# Designing a nanobody against an unannotated protein from an Actinomycetota bacterium

Target sequence, possibly one domain of the protein: MRFGCDGRDAATIYFDLHQRTLRHELYFLPAPEDQARKAELAIWVLQRNHDLYGTRFSMGPEGDIYLTGRLALEHLTVGELDRIIGVLYEVVERWFGAAVKIAYGPRT

Starting nanobody, numbered sequentially along its chain: QVQLQESGGGLVQAGGSLRLSCVASGRGLRMPVVVWFRQAPGKERKFVAAIALGFTTYAESVKGRFTISRDNAKNTVHLQMNSLKPEDTAVYYCHSALSGPNRNYWGKGTQVTVSS

Computed backbone of the complex, before any changes:
Amino acid sequence: MRFGCDGRDAATIYFDLHQRTLRHELYFLPAPEDQARKAELAIWVLQRNHDLYGTRFSMGPEGDIYLTGRLALEHLTVGELDRIIGVLYEVVERWFGAAVKIAYGPRT
Amino acid sequence: QVQLQESGGGLVQAGGSLRLSCVASGRGLRMPVVVWFRQAPGKERKFVAAIALGFTTYAESVKGRFTISRDNAKNTVHLQMNSLKPEDTAVYYCHSALSGPNRNYWGKGTQVTVSS
């Protein structure tokens, strides 16, 4: 079962209910067309994952970047759901601009 | 079939303003991330502005002059372009990922021409 969570400015955080877990998914950035930029972006998001807690960057089959994670249903509370949403907003606020520059910015 | 449609381009004198719109036509898919690009004749496509969850970023050349915003009720993203310069002359494209079966869309572009 999949449902969206509305928030500020076109909330598109999706929660997928599985038998024992809740998966969250947030679309983060379209893949750049240039393969060198795609590879550079992939390395960069992996380096960010080193310090992330509660979510991680992942790459979809076409190279698009997502933020995803799972929580065991036995640990699900309103407080935990709020924390997941808060972490996702914080990551986008902190890293979206830098990711855009890697993917689409001028080369220097 | 889902398509992105840009609108709002045209001819304007330097110092003028234009407001571009990007809308997804088709089923009510959301545009979680929208990136504006522009391409002048004979030049490579360049990044202009992007929006995700209300967080925005801009190319340095347009910062302070252009504003990207989102109207969730109309599933539309706008690019407000103020203090236009002849260097802003280009075809402007919106690019979006949608949370549906076809995720990466480009519009056909809208021409912006700034005369001196």

None of these nanobodies has been made or assayed, so every structure and every effect on binding is a computed prediction.

## 1. A52K

What happens when Ala52, in the binder's CDR2, becomes lysine? The mutant is predicted to bind better than the starting design. Alanine rests against target Phe96 alone. Lysine keeps that contact, reaches Phe28 and Val92, and forms a hydrogen bond with the backbone of target Tyr27. Its shape probably suits the site: a long hydrocarbon stem lies among nonpolar side chains while the amino tip finds a polar partner. A52K is carried forward in the running best.

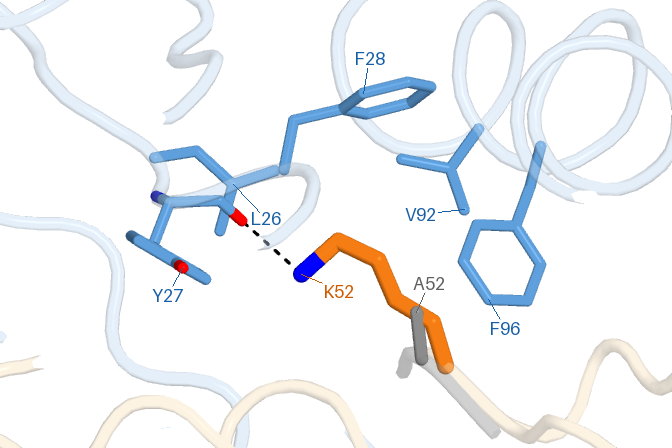
A52K beside target Leu26, Tyr27, Phe28, Val92 and Phe96, with the old side chain in gray, the new one in orange and the target's residues in blue. Throughout, dashed lines are the polar contacts of just the one model drawn; the text counts only contacts that most of the models share.

## 2. V33W, A50W and F55N

How does the binder respond to V33W in CDR1 together with A50W and F55N in CDR2? The combination is predicted to impair binding severely, and the mutant cannot be placed reliably on the target. In the running best, Val33 meets target Tyr27, Pro30 and Phe96, Ala50 meets Phe96 and Val100, and Phe55 lies against Val92 and Glu93. Two tryptophans may crowd the area around Phe96, while asparagine gives up a broad nonpolar surface, but the effects cannot be separated.

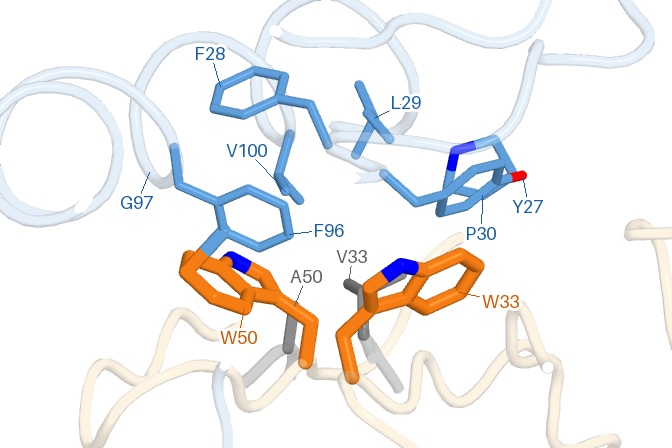
V33W and A50W with target Tyr27, Phe28, Leu29, Pro30, Phe96, Gly97 and Val100.

## 3. L53Y

What does tyrosine do in place of Leu53 in CDR2? It is expected to hurt binding a great deal. Leucine nestles among target Ala11, Tyr89 and Val92. Tyrosine retains these neighbours and adds Asp9, while the binder's framework residue Arg70 loses its own contact with Asp9. The longer, rigid side chain may fit poorly in a space that suits leucine. The running best keeps Leu53.

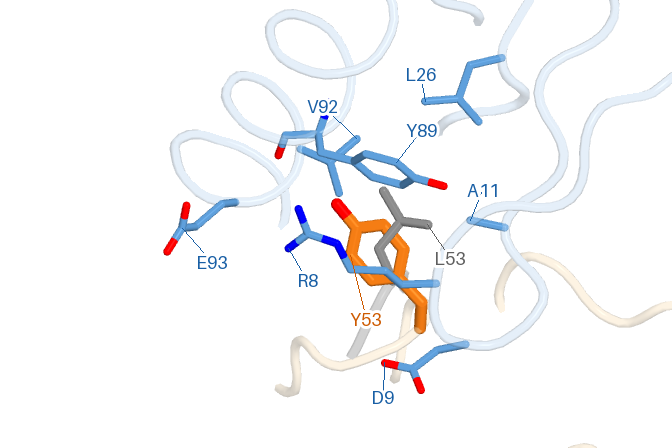
L53Y with target Arg8, Asp9, Ala11, Leu26, Tyr89, Val92 and Glu93.

## 4. I51L

How does swapping CDR2's Ile51 for its isomer leucine play out? The mutant comes out behind in the prediction. Isoleucine only grazes target Phe96, and leucine brushes both Phe96 and Asp9. Elsewhere, target Asp9 gains a hydrogen bond from the backbone of binder Leu53 and a salt bridge with binder Arg70. These gains do not explain the setback. Isoleucine's branching close to the backbone may help hold CDR2 in shape, and it stays.

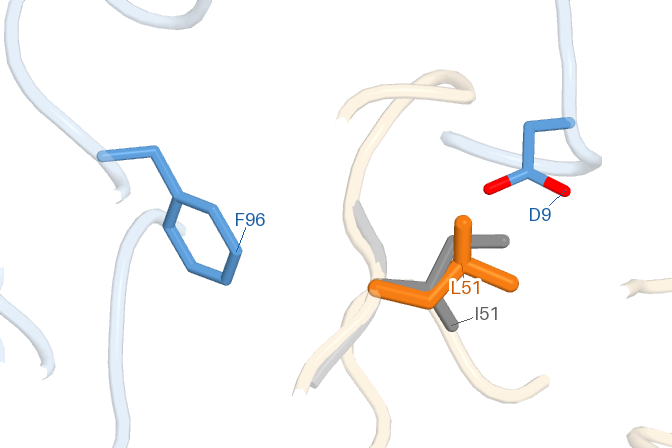
I51L with target Asp9 and Phe96.

## 5. R30M, V33I and R103S

What follows from R30M and V33I in CDR1, combined with R103S in CDR3? The mutant is predicted to bind far worse. Arg30 forms a salt bridge with target Asp6 and touches Ala10, whereas neutral methionine merely skims Ala11. Ile33 keeps valine's contacts and adds target Leu29. Ser103 drops arginine's hydrogen bond to target Tyr66.

Binder Pro32 also leaves target Tyr27, and binder Gly54 and Arg70 let go of Asp9. Losses this widespread suggest a shift across the interface, though no single mutation can be blamed. None is kept.

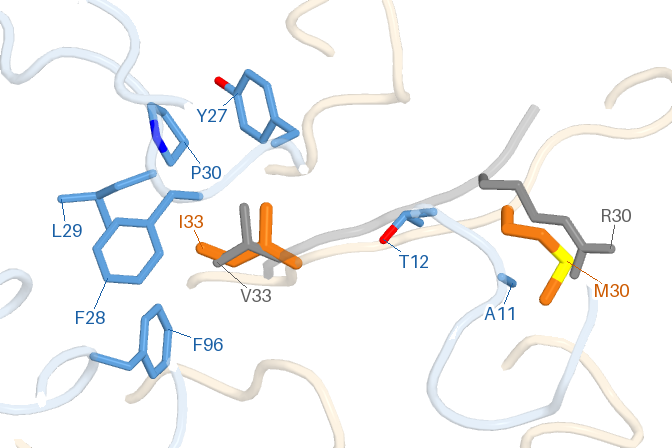
V33I and R30M with target Ala11, Thr12, Tyr27, Phe28, Leu29, Pro30 and Phe96.

## 6. L53D

What is the effect of aspartate at CDR2 position 53? A large loss of binding is predicted, with no trustworthy model of the complex. Leucine's partners, target Ala11, Tyr89 and Val92, offer a mostly nonpolar surface, where a carboxylate would shed water with little in return. Taken with L53Y, this suggests that the position needs both the right size and a hydrophobic character.

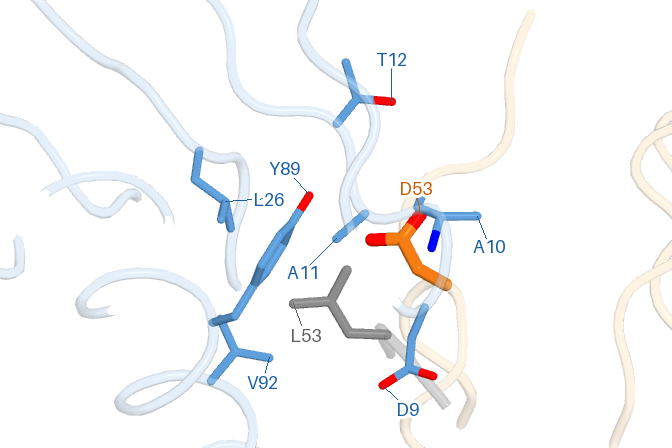
L53D with target Asp9, Ala10, Ala11, Thr12, Leu26, Tyr89 and Val92.

## 7. G54E and R103K

Where do G54E in CDR2 and R103K in CDR3 leave the design? Together they are predicted to improve binding. Gly54 makes a backbone hydrogen bond to target Asp9, and glutamate instead accepts one from the hydroxyl of target Tyr89. Lys103 gives up arginine's hold on target Tyr66 and finds no lasting partner. The new bond to Tyr89 is a plausible source of the gain, but neither mutation is tried alone. Both join A52K in the running best.

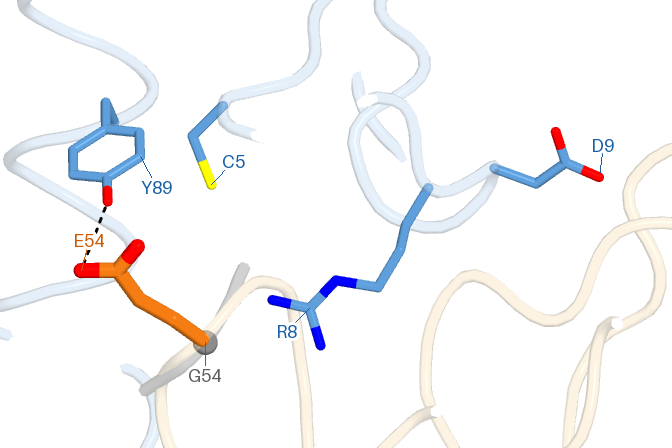
G54E with target Cys5, Arg8, Asp9 and Tyr89.

## 8. V35T, K52T and A97L

How does a mutant with V35T in CDR1, K52T in CDR2 and A97L in CDR3 fare? It falls far behind in the prediction, and its position on the target is uncertain. In the running best, Val35 touches target Tyr104 and Ala97 touches Tyr27. Lys52 lies among target Leu26, Phe28, Val92 and Phe96 and bonds to the Tyr27 backbone. Threonine is probably too short to do that job, although a polar group at 35 or extra bulk at 97 could also contribute.

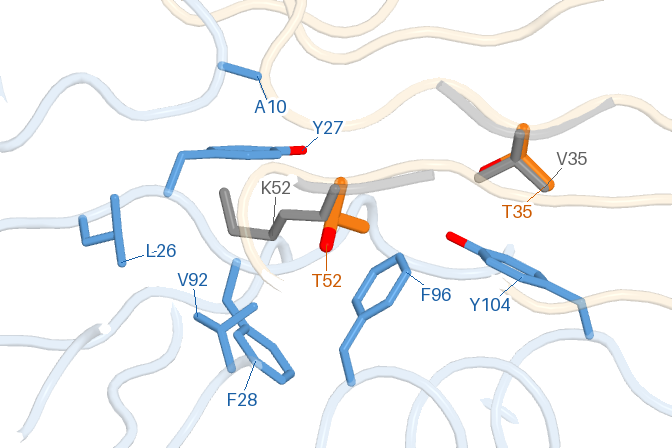
K52T and V35T, with the mutant laid onto the earlier design's pose, beside target Ala10, Leu26, Tyr27, Phe28, Val92, Phe96 and Tyr104.

## 9. L29M and T57V

What comes of pairing L29M in CDR1 with T57V in CDR2? The pair is expected to hurt binding. Neither leucine nor methionine at 29 engages the target consistently. Thr57 sits against target Gly97 and Val100, and valine, with a methyl replacing the hydroxyl, adds Phe96. Binder Asn72 also picks up target Ala10. The contacts leave the decline unexplained, and neither mutation is kept.

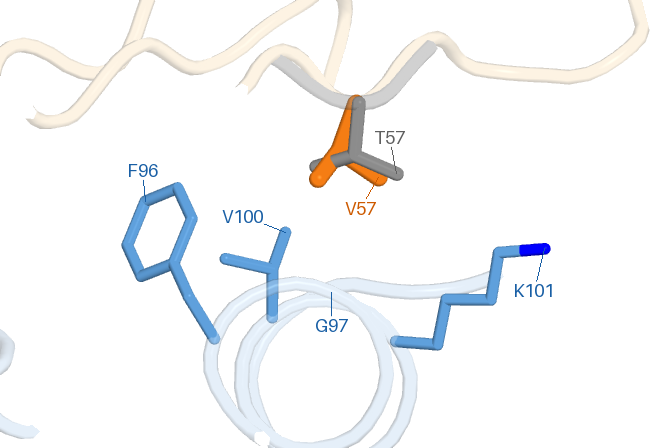
T57V with target Phe96, Gly97, Val100 and Lys101.

## 10. I51D

What happens if Ile51 in CDR2 becomes aspartate? The mutant is predicted to bind much worse, and no dependable binding arrangement emerges. Isoleucine has only a glancing contact with target Phe96, so there is little direct interaction to lose. This side chain commonly points into a nanobody's core, where a charge could unsettle CDR2. A structural role would also fit the result for I51L.

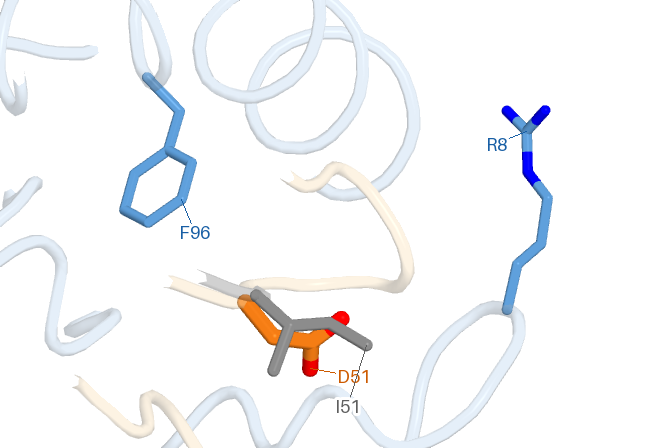
I51D with target Arg8 and Phe96.

## 11. M31P

How does proline serve in place of Met31 in CDR1? It is predicted to impair binding. Both residues make only faint contact with target Ala10, and binder Arg70 gains a contact with that same alanine, so the interface offers no clear cause. Proline restricts the backbone and removes an amide hydrogen, which may disfavor the loop's bound shape. Met31 stays.

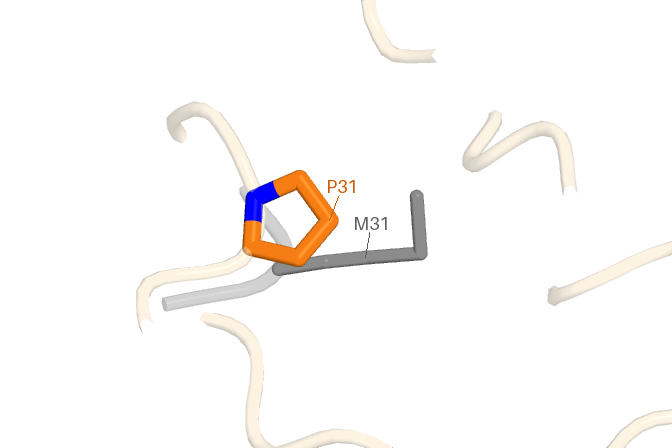
M31P, with no target residue close enough to be drawn.

## 12. I51P, L53G and S99T

What do I51P and L53G in CDR2 do alongside S99T in CDR3? They are expected to hurt binding badly, and the model of the complex is unreliable. Ile51 and Ser99 only lightly touch target Phe96 and Tyr14, respectively. Glycine removes the side chain with which Leu53 meets target Ala11, Tyr89 and Val92, and proline may distort the strand leading into the loop. Both ideas fit the single mutants at 51 and 53, but each mutation's share is unknown.

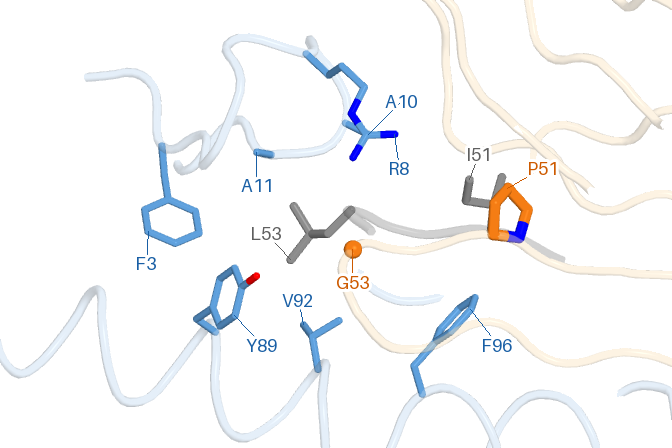
L53G and I51P, with the mutant laid onto the earlier design's pose, beside target Phe3, Arg8, Ala10, Ala11, Tyr89, Val92 and Phe96.

## 13. E54P, Y58F and A97Y

How do E54P and Y58F in CDR2, with A97Y in CDR3, compare with the running best? The prediction puts this mutant far behind. Proline forfeits Glu54's hydrogen bond to target Tyr89, and Phe58 loses tyrosine's marginal contact with target Lys101. Tyr97 lies against target Tyr27, as alanine does.

Binder Lys52 also loses target Phe28, and binder Leu53 loses Tyr89 and Val92. CDR2 thus appears to lift away, perhaps because proline reshapes it or because the large ring at 97 props the surfaces apart.

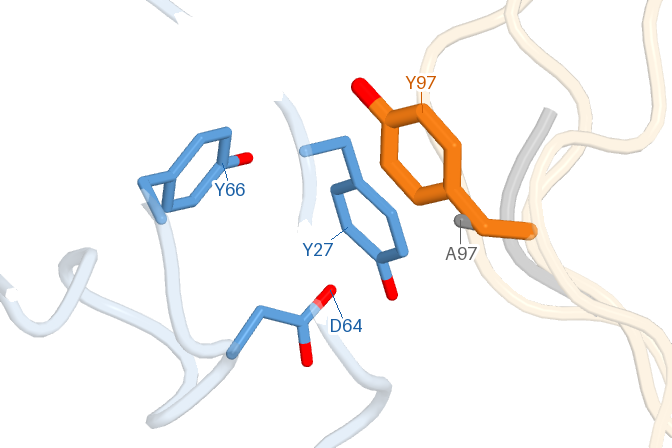
A97Y with target Tyr27, Asp64 and Tyr66.

## 14. R30N

What does asparagine bring to CDR1 position 30? Predicted binding is essentially unchanged. In the current running best, Arg30 no longer shows its salt bridge with target Asp6 and just brushes Thr12. Asparagine forms hydrogen bonds with target Thr12 and the backbone of Ala10. Such bonds may do little more than replace bonds to water. With no clear advantage to the mutation, Arg30 remains.

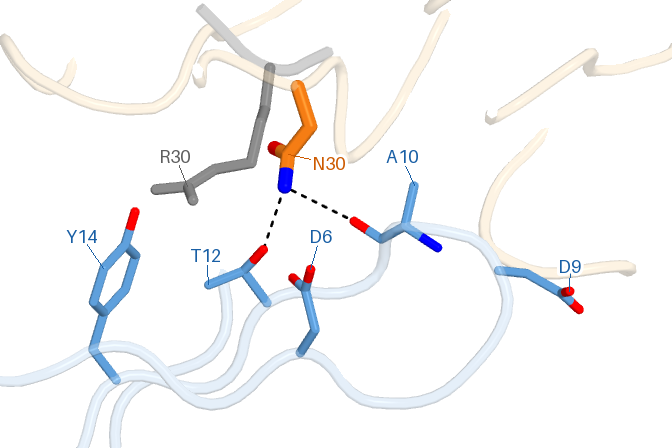
R30N with target Asp6, Asp9, Ala10, Thr12 and Tyr14.

## 15. R30D, I51R and E54D

What results from R30D in CDR1 plus I51R and E54D in CDR2? Binding is predicted to be greatly impaired. Asp30 loses arginine's light touch on target Thr12. Arg51 trades a faint contact with target Phe96 for a salt bridge with Asp9, and Asp54 keeps the hydrogen bond to target Tyr89 while adding a salt bridge with Arg8. The new ion pairs look attractive and do not account for the outcome. Losing Ile51 is a reasonable suspect, given the single mutants there, but it is not isolated here.

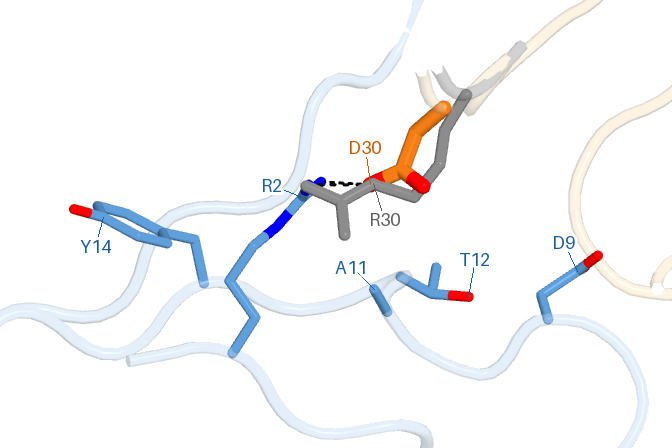
R30D with target Arg2, Asp9, Ala11, Thr12 and Tyr14.

## 16. V34T, A97G and G100L

How does the binder do with V34T in CDR1 and both A97G and G100L in CDR3? This mutant comes out ahead in the prediction. Position 34 stays clear of the target, and Gly97 has less contact with target Tyr27 than alanine does. Leu100 lies against target Tyr14, where glycine offers nothing. Binder Ser99 and Asn102 both gain hydrogen bonds to target Glu25, and binder Glu54 settles against Tyr89.

Leucine may supply a hydrophobic anchor while glycine lets CDR3 adjust, though the credit belongs to the set. All three mutations are carried forward.

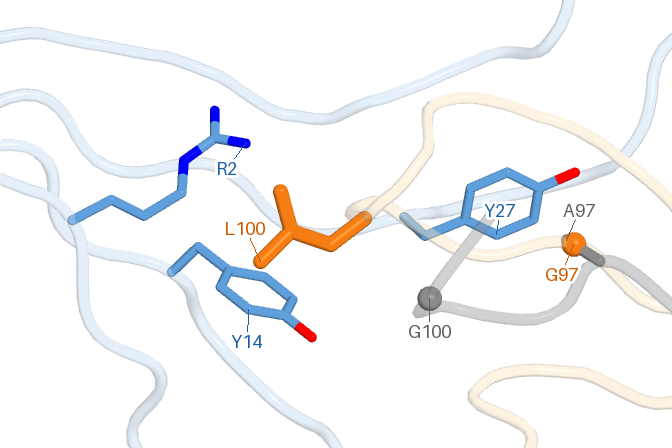
A97G and G100L with target Arg2, Tyr14 and Tyr27.

## The resulting design

The best design overall carries V34T, A52K, G54E, A97G, G100L and R103K. It is predicted to bind far better than the starting nanobody, and its interface is modelled with confidence.

Final sequence: QVQLQESGGGLVQAGGSLRLSCVASGRGLRMPVTVWFRQAPGKERKFVAAIKLEFTTYAESVKGRFTISRDNAKNTVHLQMNSLKPEDTAVYYCHSGLSLPNKNYWGKGTQVTVSS

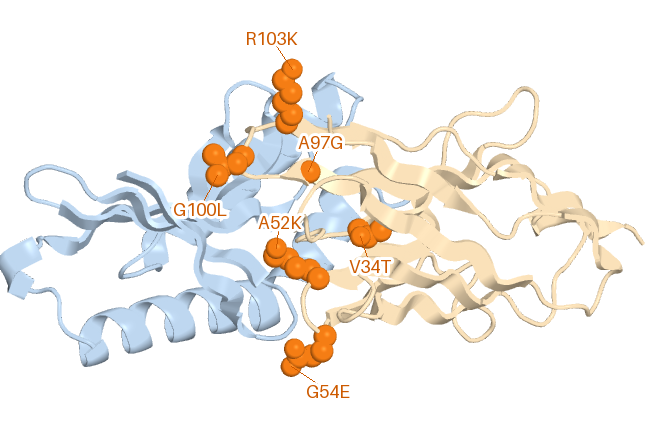
The whole final complex, with the target in pale blue, the binder in pale orange and the side chains that differ from the start as orange spheres.

## What this target wants from a binder

The predictions favor close nonpolar contact along the target's helical surface from Tyr89 to Tyr104, with CDR2 central to it. Binder position 52 suits lysine, whose stem meets target Phe28, Val92 and Phe96 and whose tip can reach the Tyr27 backbone. Position 53 suits a medium-sized aliphatic side chain, with leucine preferred to tyrosine or aspartate. Glutamate at 54 accompanies a predicted gain and bonds to target Tyr89, despite sitting near the like charge of Asp9.

In the favored design, binder Phe55 covers target Tyr89, Val92 and Glu93, and compact Val33 and Ala50 flank Phe96. Binder Val35, Phe37 and Phe47 surround target Tyr104. CDR3 combines glycine at 97 and leucine at 100, against target Tyr14, with polar side chains at 99, 102 and 104 that bond to target Glu25, Tyr66 and Asp64. Binder position 30 appears more forgiving, accepting arginine or asparagine.

The predictions argue against replacing binder Ile51 or Leu53 and against proline at 31. Bulky residues at 33, 50 or 97 and proline at 54 also deserve caution, although they are tried only in combinations. Added hydrogen bonds or salt bridges do not by themselves signal better predicted binding, and the favored mutants all preserve the nonpolar contacts around CDR2.